A tyrosine on one helix of an SCP domain-containing protein from Rhodocytophaga marks the site studied here, and a nanobody reaches it with its CDR2 loop.

Target sequence: MKAVAIFFIAVLFASFNLRNTDNFSDSLYNQYTYETFANLPAANQEIDLNNIDYELLNASIFYASNKQRALHKKKTFTFYPLLRDAAVTQSTQMVKYDFFDHQNPANAKLKTLKDRLESAGSAGKYTAAGENISEYFLMDYQAREPFRIERVNNRQVYLHSKTGKPIKPHTYRSFGEAIVADWMTSPGHRANILDDKFTHLGCGSLLSTKPNQFPKVKATQVFGRLKEAR

Starting nanobody: QVQLVESGGGLVQPGGSLRLSCAASGFDFFFYNMYWVRQAPGKGPEWLSHMQYGGSTTKYTDSVKGRFTISRDNAKNTLYLQMNSLKPDDTAVYYCVARKVYSNEKPYWGQGTQVTVSS

Computed backbone of the complex, before any changes:
């Protein structure tokens, strides 16, 4: 009796796929180009700081990266979940343990990009890998202008101190475009985004908040050249 | 060893409230997507709500929006589901589920806690 009940429950749960409830599932990455992603209503929503959709935010960085590839006449990246898993691991580690570096000082098993790729289960599946990281403003804001914080209707509002006008958050689309454009201004980051050896990409992000600081996202791109499957 | 243990279920009258708890051990659920799923008698499992990794994002199925609230306590490694305005249709076994962020590993499921809403 107990053995039959355990088997039935295990079979039922094995057929239930939680990934179908995700807002931007892994299978959706193959259904869009940058252009069609940029037209999604969800991608054009302003980011709610109190309810960030990281699945959509990670996708926005991925598609903005492919926009840059296309603009520079490079083959666009194919999404690979294990690269995304390594990227999300790095972004979450950087936020939780408050560091900003390619090497993790807090966890030796996750120290290097190679370690993170192995932890994600990609050992033996790639011949080259690269990584970009950034801290970037979630709000559509010029870094040289002063700001102040007010509470309005139980929400924090960021204002330009000079004009008193609200500083608005990015949309998911505009955040992805802005952070990738910023990476493109840095020769090392640009080189990774445009490198012909990389065929696959995964992206990760997490909001980093600190007292009296403007909110920044710690974001990661992980690039790979995957071995061909046969 | 990963464990998820649900508690807080029971018998409640329509319009009542319950708070479910899910105690997690063997992992830091900060790095996991966490879900509430229920299974009513004679039905398949139904996703209700989840938090994405980092604990800052919440989503709800339409039938529970405005009535149910997912939350977490990082210090206790515990996930919560506050259920208000309960209806007989909410009668089910409620499961806490953990899925490692974007991994091929199978999700971890708790054993469930029974919620019964009847007069």
């Amino acid at each position: 009796m107990k053995a039959v009940a355990i088997f039935f429950i295990a079979v039922l749960f094995a057929s239930f796929n939680l990934r179908n409830t995700d807002n931007f599932s892994d299978s959706l990455y193959n259904q869009y180009t940058y252009e069609t992603f940029a037209n999604l209503p969800a991608a054009n929503q302003e980011i709610d700081l109190n309810n960030i959709d990281y699945e959509l935010l990670n996708a926005s960085i991925f598609y903005a990266s492919n926009k840059q590839r296309a603009l520079h006449k490079k083959k666009t990246f194919t999404f690979y979940p294990l690269l995304r898993d390594a990227a999300v691991t790095q972004s979450t580690q950087m936020v939780k343990y408050d560091f900003f570096d390619h090497q993790n000082p807090a966890n030796a098993k996750l120290k290097t990009l190679k370690d993170r790729l192995e932890s994600a289960g990609s050992a033996g599946k790639y011949t080259a890998a690269g990584e970009n990281i950034s801290e970037y403003f979630l709000m559509d804001y010029q870094a040289r202008e002063p700001f102040r914080i007010e509470r309005v209707n139980n929400r924090q509002v960021y204002l330009h101190s000079k004009t008193g006008k609200p500083i608005k958050p990015h949309t998911y689309r505009s955040f992805g475009e802005a952070i990738v454009a910023d990476w493109m201004t840095s020769p090392g980051h640009r080189a990774n985004i445009l490198d012909d050896k990389f065929t696959h990409l995964g992206c990760g992000s997490l909001l980093s908040t600190k007292p009296n600081q403007f909110p920044k996202v710690k974001a990661t791109q992980v690039f790979g050249r995957l071995k061909e499957a046969r | 060893q990963v464990q998820l243990v649900e508690s807080g279920g029971g018998l409640v009258q329509p319009g009542g409230s319950l708070r479910l708890s899910c105690a997690a051990s063997g992992f830091d659920f900060f790095f996991y997507n966490m879900y509430w799923v229920r299974q009513a008698p004679g039905k398949g499992p139904e996703w209700l709500s989840h938090m994405q990794y980092g604990g800052s994002t919440t989503k709800y199925t339409d039938s529970v929006k405005g009535r149910f609230t997912i939350s977490r306590d990082n210090a206790k490694n515990t996930l919560y589901l506050q259920m208000n305005s309960l209806k007989p249709d909410d009668t089910a076994v409620y499961y806490c589920v953990a899925r490692k962020v974007y991994s091929n590993e199978k999700p971890y499921w708790g054993q469930g806690t029974q919620v019964t809403v009847s007069s």

All structures and mutational effects come from prediction, not experiment. Numbering runs sequentially along each chain rather than by an antibody scheme. Mutations are always in the nanobody, and each step is compared with the incumbent, the best design so far.

## Step 1

Problem. Binder Y35 rests on target L18, T57 on N51 and I52 with a hydrogen bond to the I52 backbone, and Y102 on D85. What does Y35F/T57N/Y102F do?

Solution. It is predicted to be harmless, with no real gain, so the incumbent stays. F35 still meets target L18, N57 lies against I52 and D53, and F102 only grazes D85. Neither tyrosine hydroxyl seems essential here.

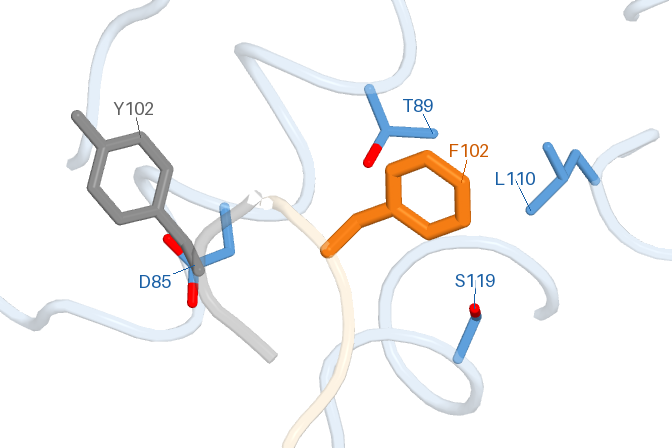
Y102F near target D85 and T89, with the old binder laid onto the new pose, the old side chain gray, the new orange and target residues blue. Here and below, any dashes link polar atoms that lie close in one sampled model; only those that persist from model to model count as bonds in the text.

## Step 2

Problem. Binder Y53 packs against target Y54, V88, T92 and L206 and hydrogen-bonds to N58 and the S205 backbone. T57 holds target I52, and N104 brushes L82. How does Y53I/T57Y/N104D fare?

Solution. The set is predicted to be harmful and is dropped. The nanobody has no reliable placement. Isoleucine lacks tyrosine's reach and hydroxyl, a plausible cause, though the other mutations may contribute.

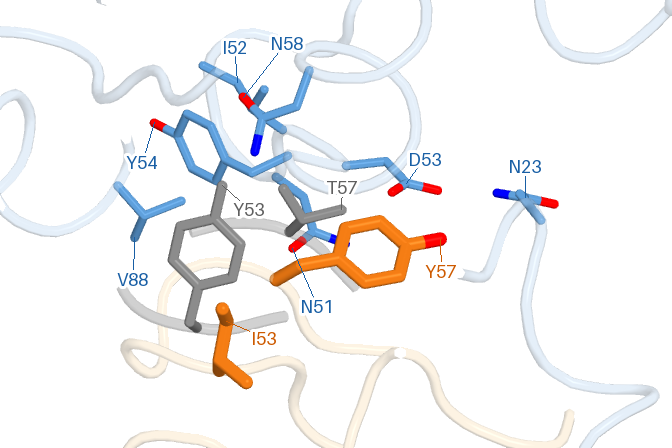
T57Y and Y53I near target I52, Y54, N58 and V88.

## Step 3

Problem. Besides those contacts of Y53, binder K59 touches target N23 and forms a salt bridge with D53, while Y102 lies on D85. What follows from Y53M/K59R/Y102F?

Solution. The predicted effect is very harmful, and the pose is again uncertain. Since Y102F was tolerated in step 1, suspicion falls on K59R or on flexible methionine replacing the ring at 53.

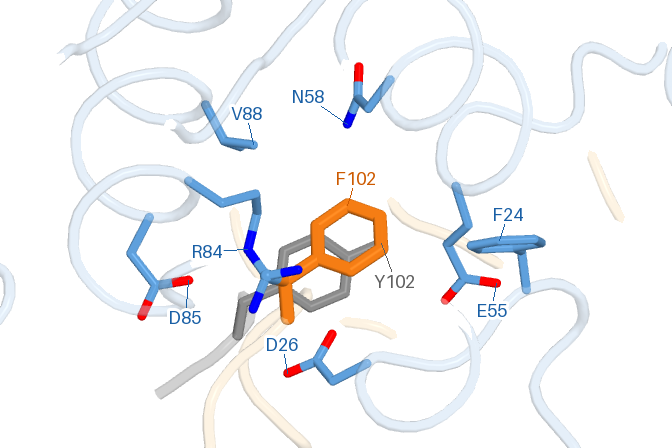
Y102F with target E55, R84 and D85.

## Step 4

Problem. In CDR3, Y102 contacts target D85, while K106 has no lasting partner. What is the effect of Y102K/K106P?

Solution. The pair is predicted to be helpful and becomes the incumbent. K102 hardly reaches target D85 and P106 makes no stable contact, so contacts do not explain the gain. Proline may restrain the loop.

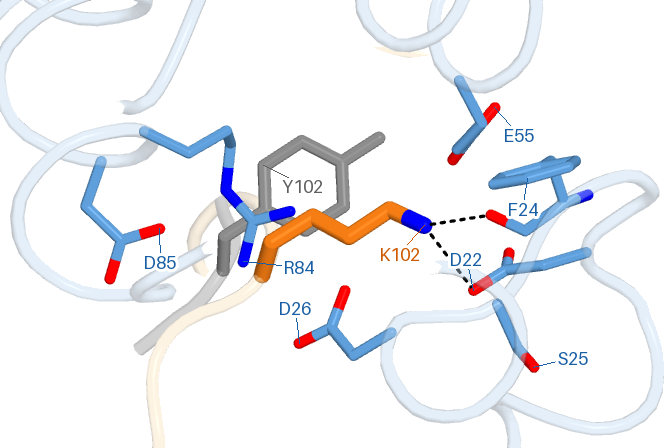
Y102K near target D22, E55 and D85.

## Step 5

Problem. Binder F31 covers target T92, Q93, K96 and Y97. Y53 sits among target Y54, V88, T92 and L206, and G54 skims L206. How does F31W/Y53E/G54P compare?

Solution. It is predicted to be very harmful and is discarded. No dependable pose emerges. Glutamate would put charge into a largely nonpolar patch, although the larger ring or the proline could also interfere.

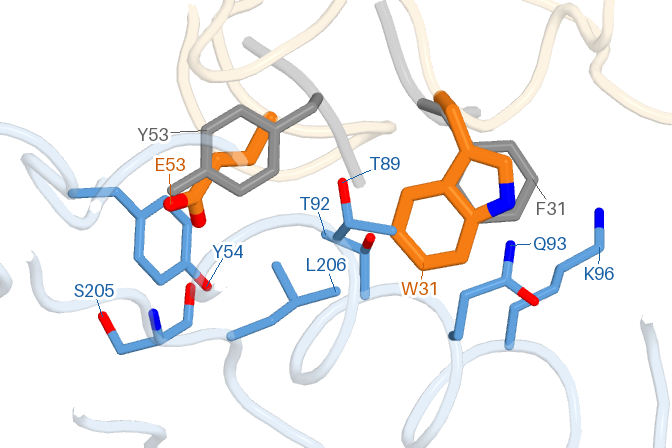
Y53E and F31W near target Y54, T92, K96 and L206, with the variant laid onto the earlier pose.

## Step 6

Problem. Binder T57 contacts target N51 and I52 and bonds to the latter's backbone. K100 has no steady partner, and K102 grazes D85. What about T57S/K100G/K102Y?

Solution. All three are kept, being predicted to be very helpful together. S57 retains the backbone bond, and the restored Y102 now lies on target S119 and A120, though binder Q52 loses a bond to target E55. Glycine may let CDR3 settle differently, but no mutation is isolated.

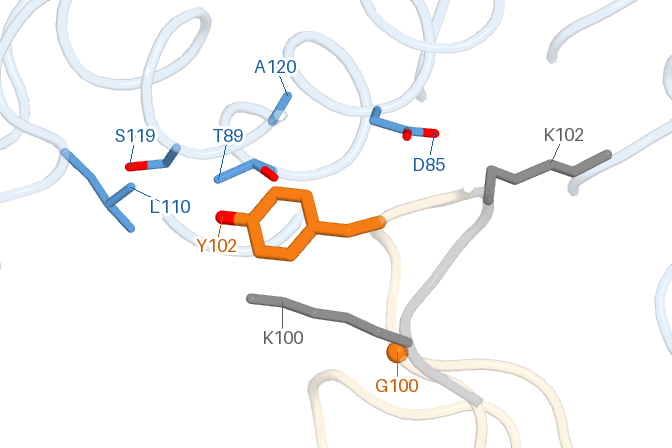
K102Y and K100G near target D85, S119 and A120, with the old binder laid onto the new pose.

## Step 7

Problem. Binder F31 packs on target T92, Q93 and K96, and Y35 on L18. S103 hydrogen-bonds to target D85 through both backbone and side chain. What does F31Q/Y35L/S103N bring?

Solution. A very harmful result is predicted, and the incumbent stands. Q31 bonds to target Q93 but leaves K96, L35 shifts to T21, and N103 bonds to R19 while holding D85 only by its backbone. The new bonds apparently cannot replace two rings and the serine hydroxyl.

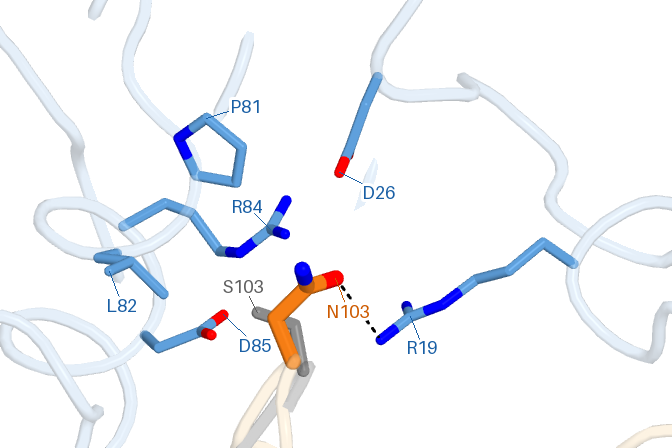
S103N near target R19 and D85.

## Step 8

Problem. Binder F31 and S103 hold those same partners, and S56 lightly touches target N50 and N51. How does F31Y/S56T/S103A turn out?

Solution. This too is predicted to be very harmful. Y31 trades target Q93 for L206, T56 stays peripheral, and A103 keeps only the backbone bond to D85. The missing serine hydroxyl is a likely cost shared with step 7, but position 31 changes both times.

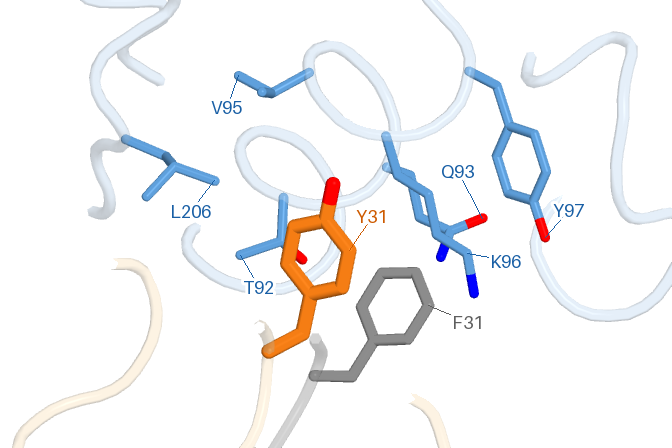
F31Y near target T92, Q93, K96 and L206.

## Step 9

Problem. Binder G54 skims target L206, while S57 and N104 bond to the backbones of target I52 and A120. What happens with G54F/S57V/N104W?

Solution. The mutations are predicted to be harmful and are not kept. F54 packs on target Y54 and L206, V57 on N51 through D53, and W104 on A120. However, binder F30 loses target K96 and L206, and Y53 loses its bond to N58. The added bulk may displace existing contacts.

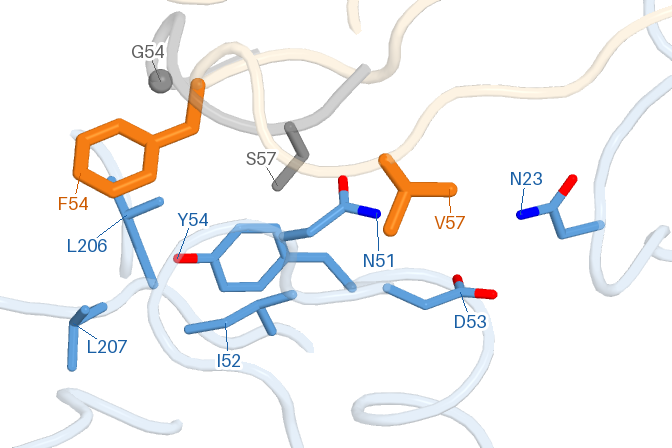
S57V and G54F near target I52, Y54 and L206.

## Step 10

Problem. Binder S56 barely reaches target N50 and N51, V101 rests on V88, and E105 has no regular contact. What does S56N/V101P/E105R change?

Solution. Predicted to be helpful, it gives a new incumbent. N56 packs against and hydrogen-bonds to target Y54, R105 bonds to the S119 backbone, and N104 gains L82. P101 only brushes D85 and T89. The longer polar side chains probably help by reaching new partners, though credit is shared.

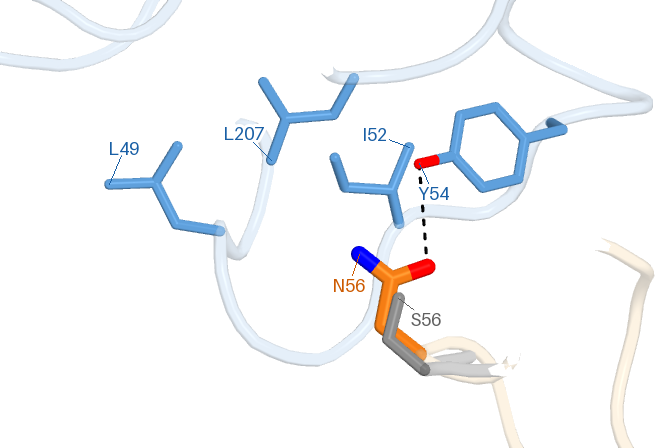
S56N near target I52 and Y54.

## Step 11

Problem. Binder F30 spans target T92, K96 and L206, and the T58 backbone bonds to target N51. What is the outcome of F30M/T58M?

Solution. The pair is predicted to be harmful and is set aside. M58 preserves the backbone bond, but M30 retains only target K96. Binder Q52 gains bonds while N56 loses its bond to target Y54. Methionine seems to cover this patch less well than phenylalanine.

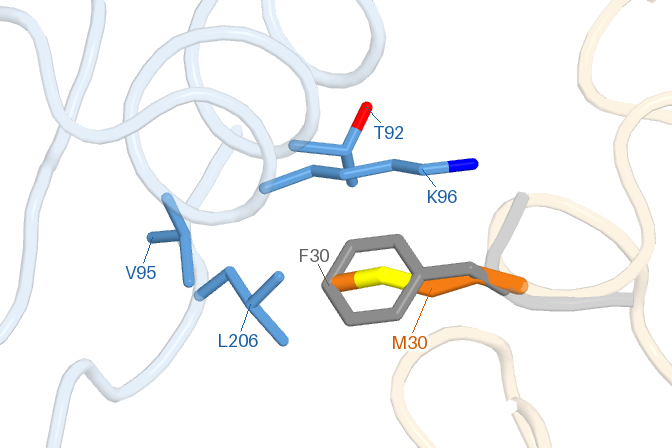
F30M near target T92, K96 and L206.

## Step 12

Problem. Binder F30 and F31 together cover target T92, Q93, K96 and L206, while Y35 meets L18. How does F30Y/F31L/Y35L perform?

Solution. The prediction is that it is harmful. L35 still meets target L18, but Y30 keeps only L206 and L31 only T92. Binder S57 and K59 also lose hydrogen bonds, although others form. Thinner CDR1 packing is a likely cause.

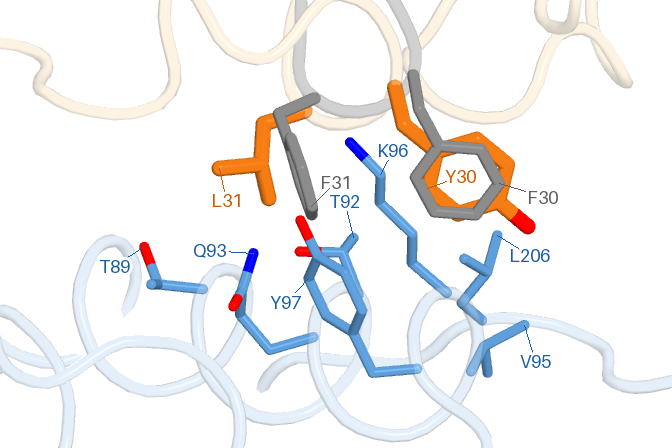
F31L and F30Y near target T92, Q93, K96 and L206.

## Step 13

Problem. Binder G54 lies just within reach of target L206, and S103 bonds twice to D85. What does G54L/S103Y do?

Solution. It is predicted to be very harmful. L54 packs on target L206, while binder F30 loses both L206 and T92, suggesting crowding as in step 9. Y103 gains target P81 and L82 but gives up the side-chain bond to D85.

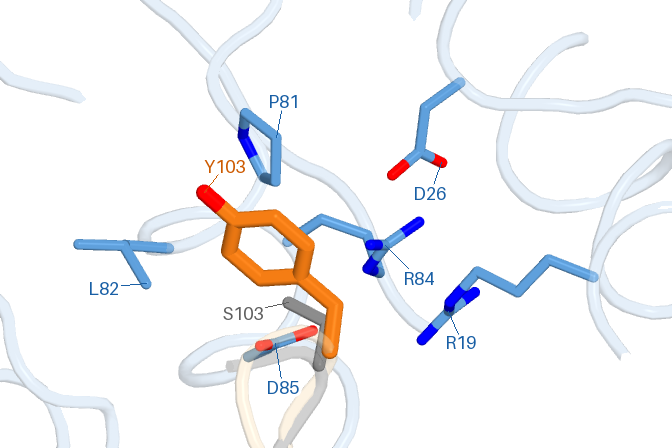
S103Y near target P81, L82 and D85.

## Step 14

Problem. Binder F30 contacts target T92, K96 and L206, V97 contacts L18, and Y102 contacts S119 and A120. What results from F30I/V97Y/Y102H?

Solution. The trio is predicted to be very harmful and is rejected. The pose shifts: I30 has no stable contact, Y97 only grazes target T21, and H102 moves to T89 and L110. Three packing sites are disturbed together, so blame cannot be divided.

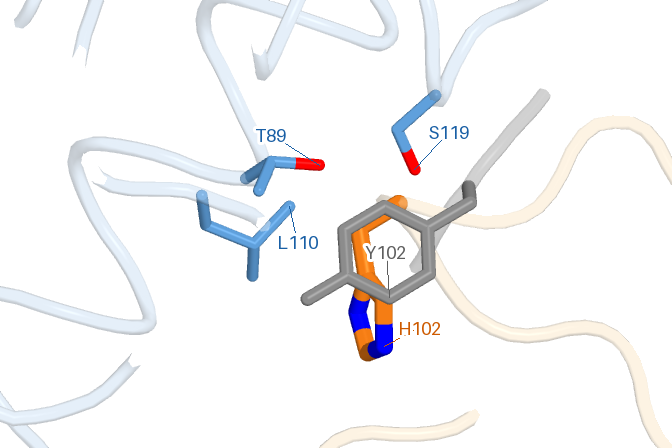
Y102H near target T89, L110 and S119, with the old binder laid onto the new pose.

## What the target favors

The best design comes from step 10 and carries S56N/T57S/K100G/V101P/E105R/K106P, with position 102 back to tyrosine. Its predicted interface is confident and far better than the starting one.

Final nanobody: QVQLVESGGGLVQPGGSLRLSCAASGFDFFFYNMYWVRQAPGKGPEWLSHMQYGGNSTKYTDSVKGRFTISRDNAKNTLYLQMNSLKPDDTAVYYCVARGPYSNRPPYWGQGTQVTVSS

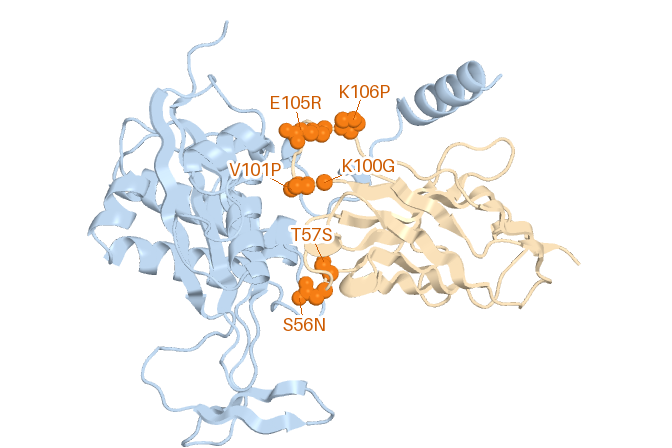
The final complex, with the target pale blue, the binder pale orange and side chains that differ from the start as orange spheres.

The predictions favor tyrosine at binder 53, packing against target Y54, V88, T92 and L206 and bonding to N58. They favor phenylalanines at 30 and 31 over target T92, Q93, K96 and L206, with binder D28 pairing with K96. Serine suits 103, where its hydroxyl reaches target D85.

Around these anchors, the favored design uses polar N56 and S57 to bond with target Y54 and I52, and Y102, N104 and R105 to engage target S119 and A120. Binder Y35, V37, P45, Y95, V97, P107 and W109 cover the hydrophobic target residues F13, F16 and L18.

The predictions argue against enlarging binder G54 or replacing F30, F31, Y53 or S103, even where new contacts appear. Every step combines mutations, so these preferences are inferred from recurring patterns.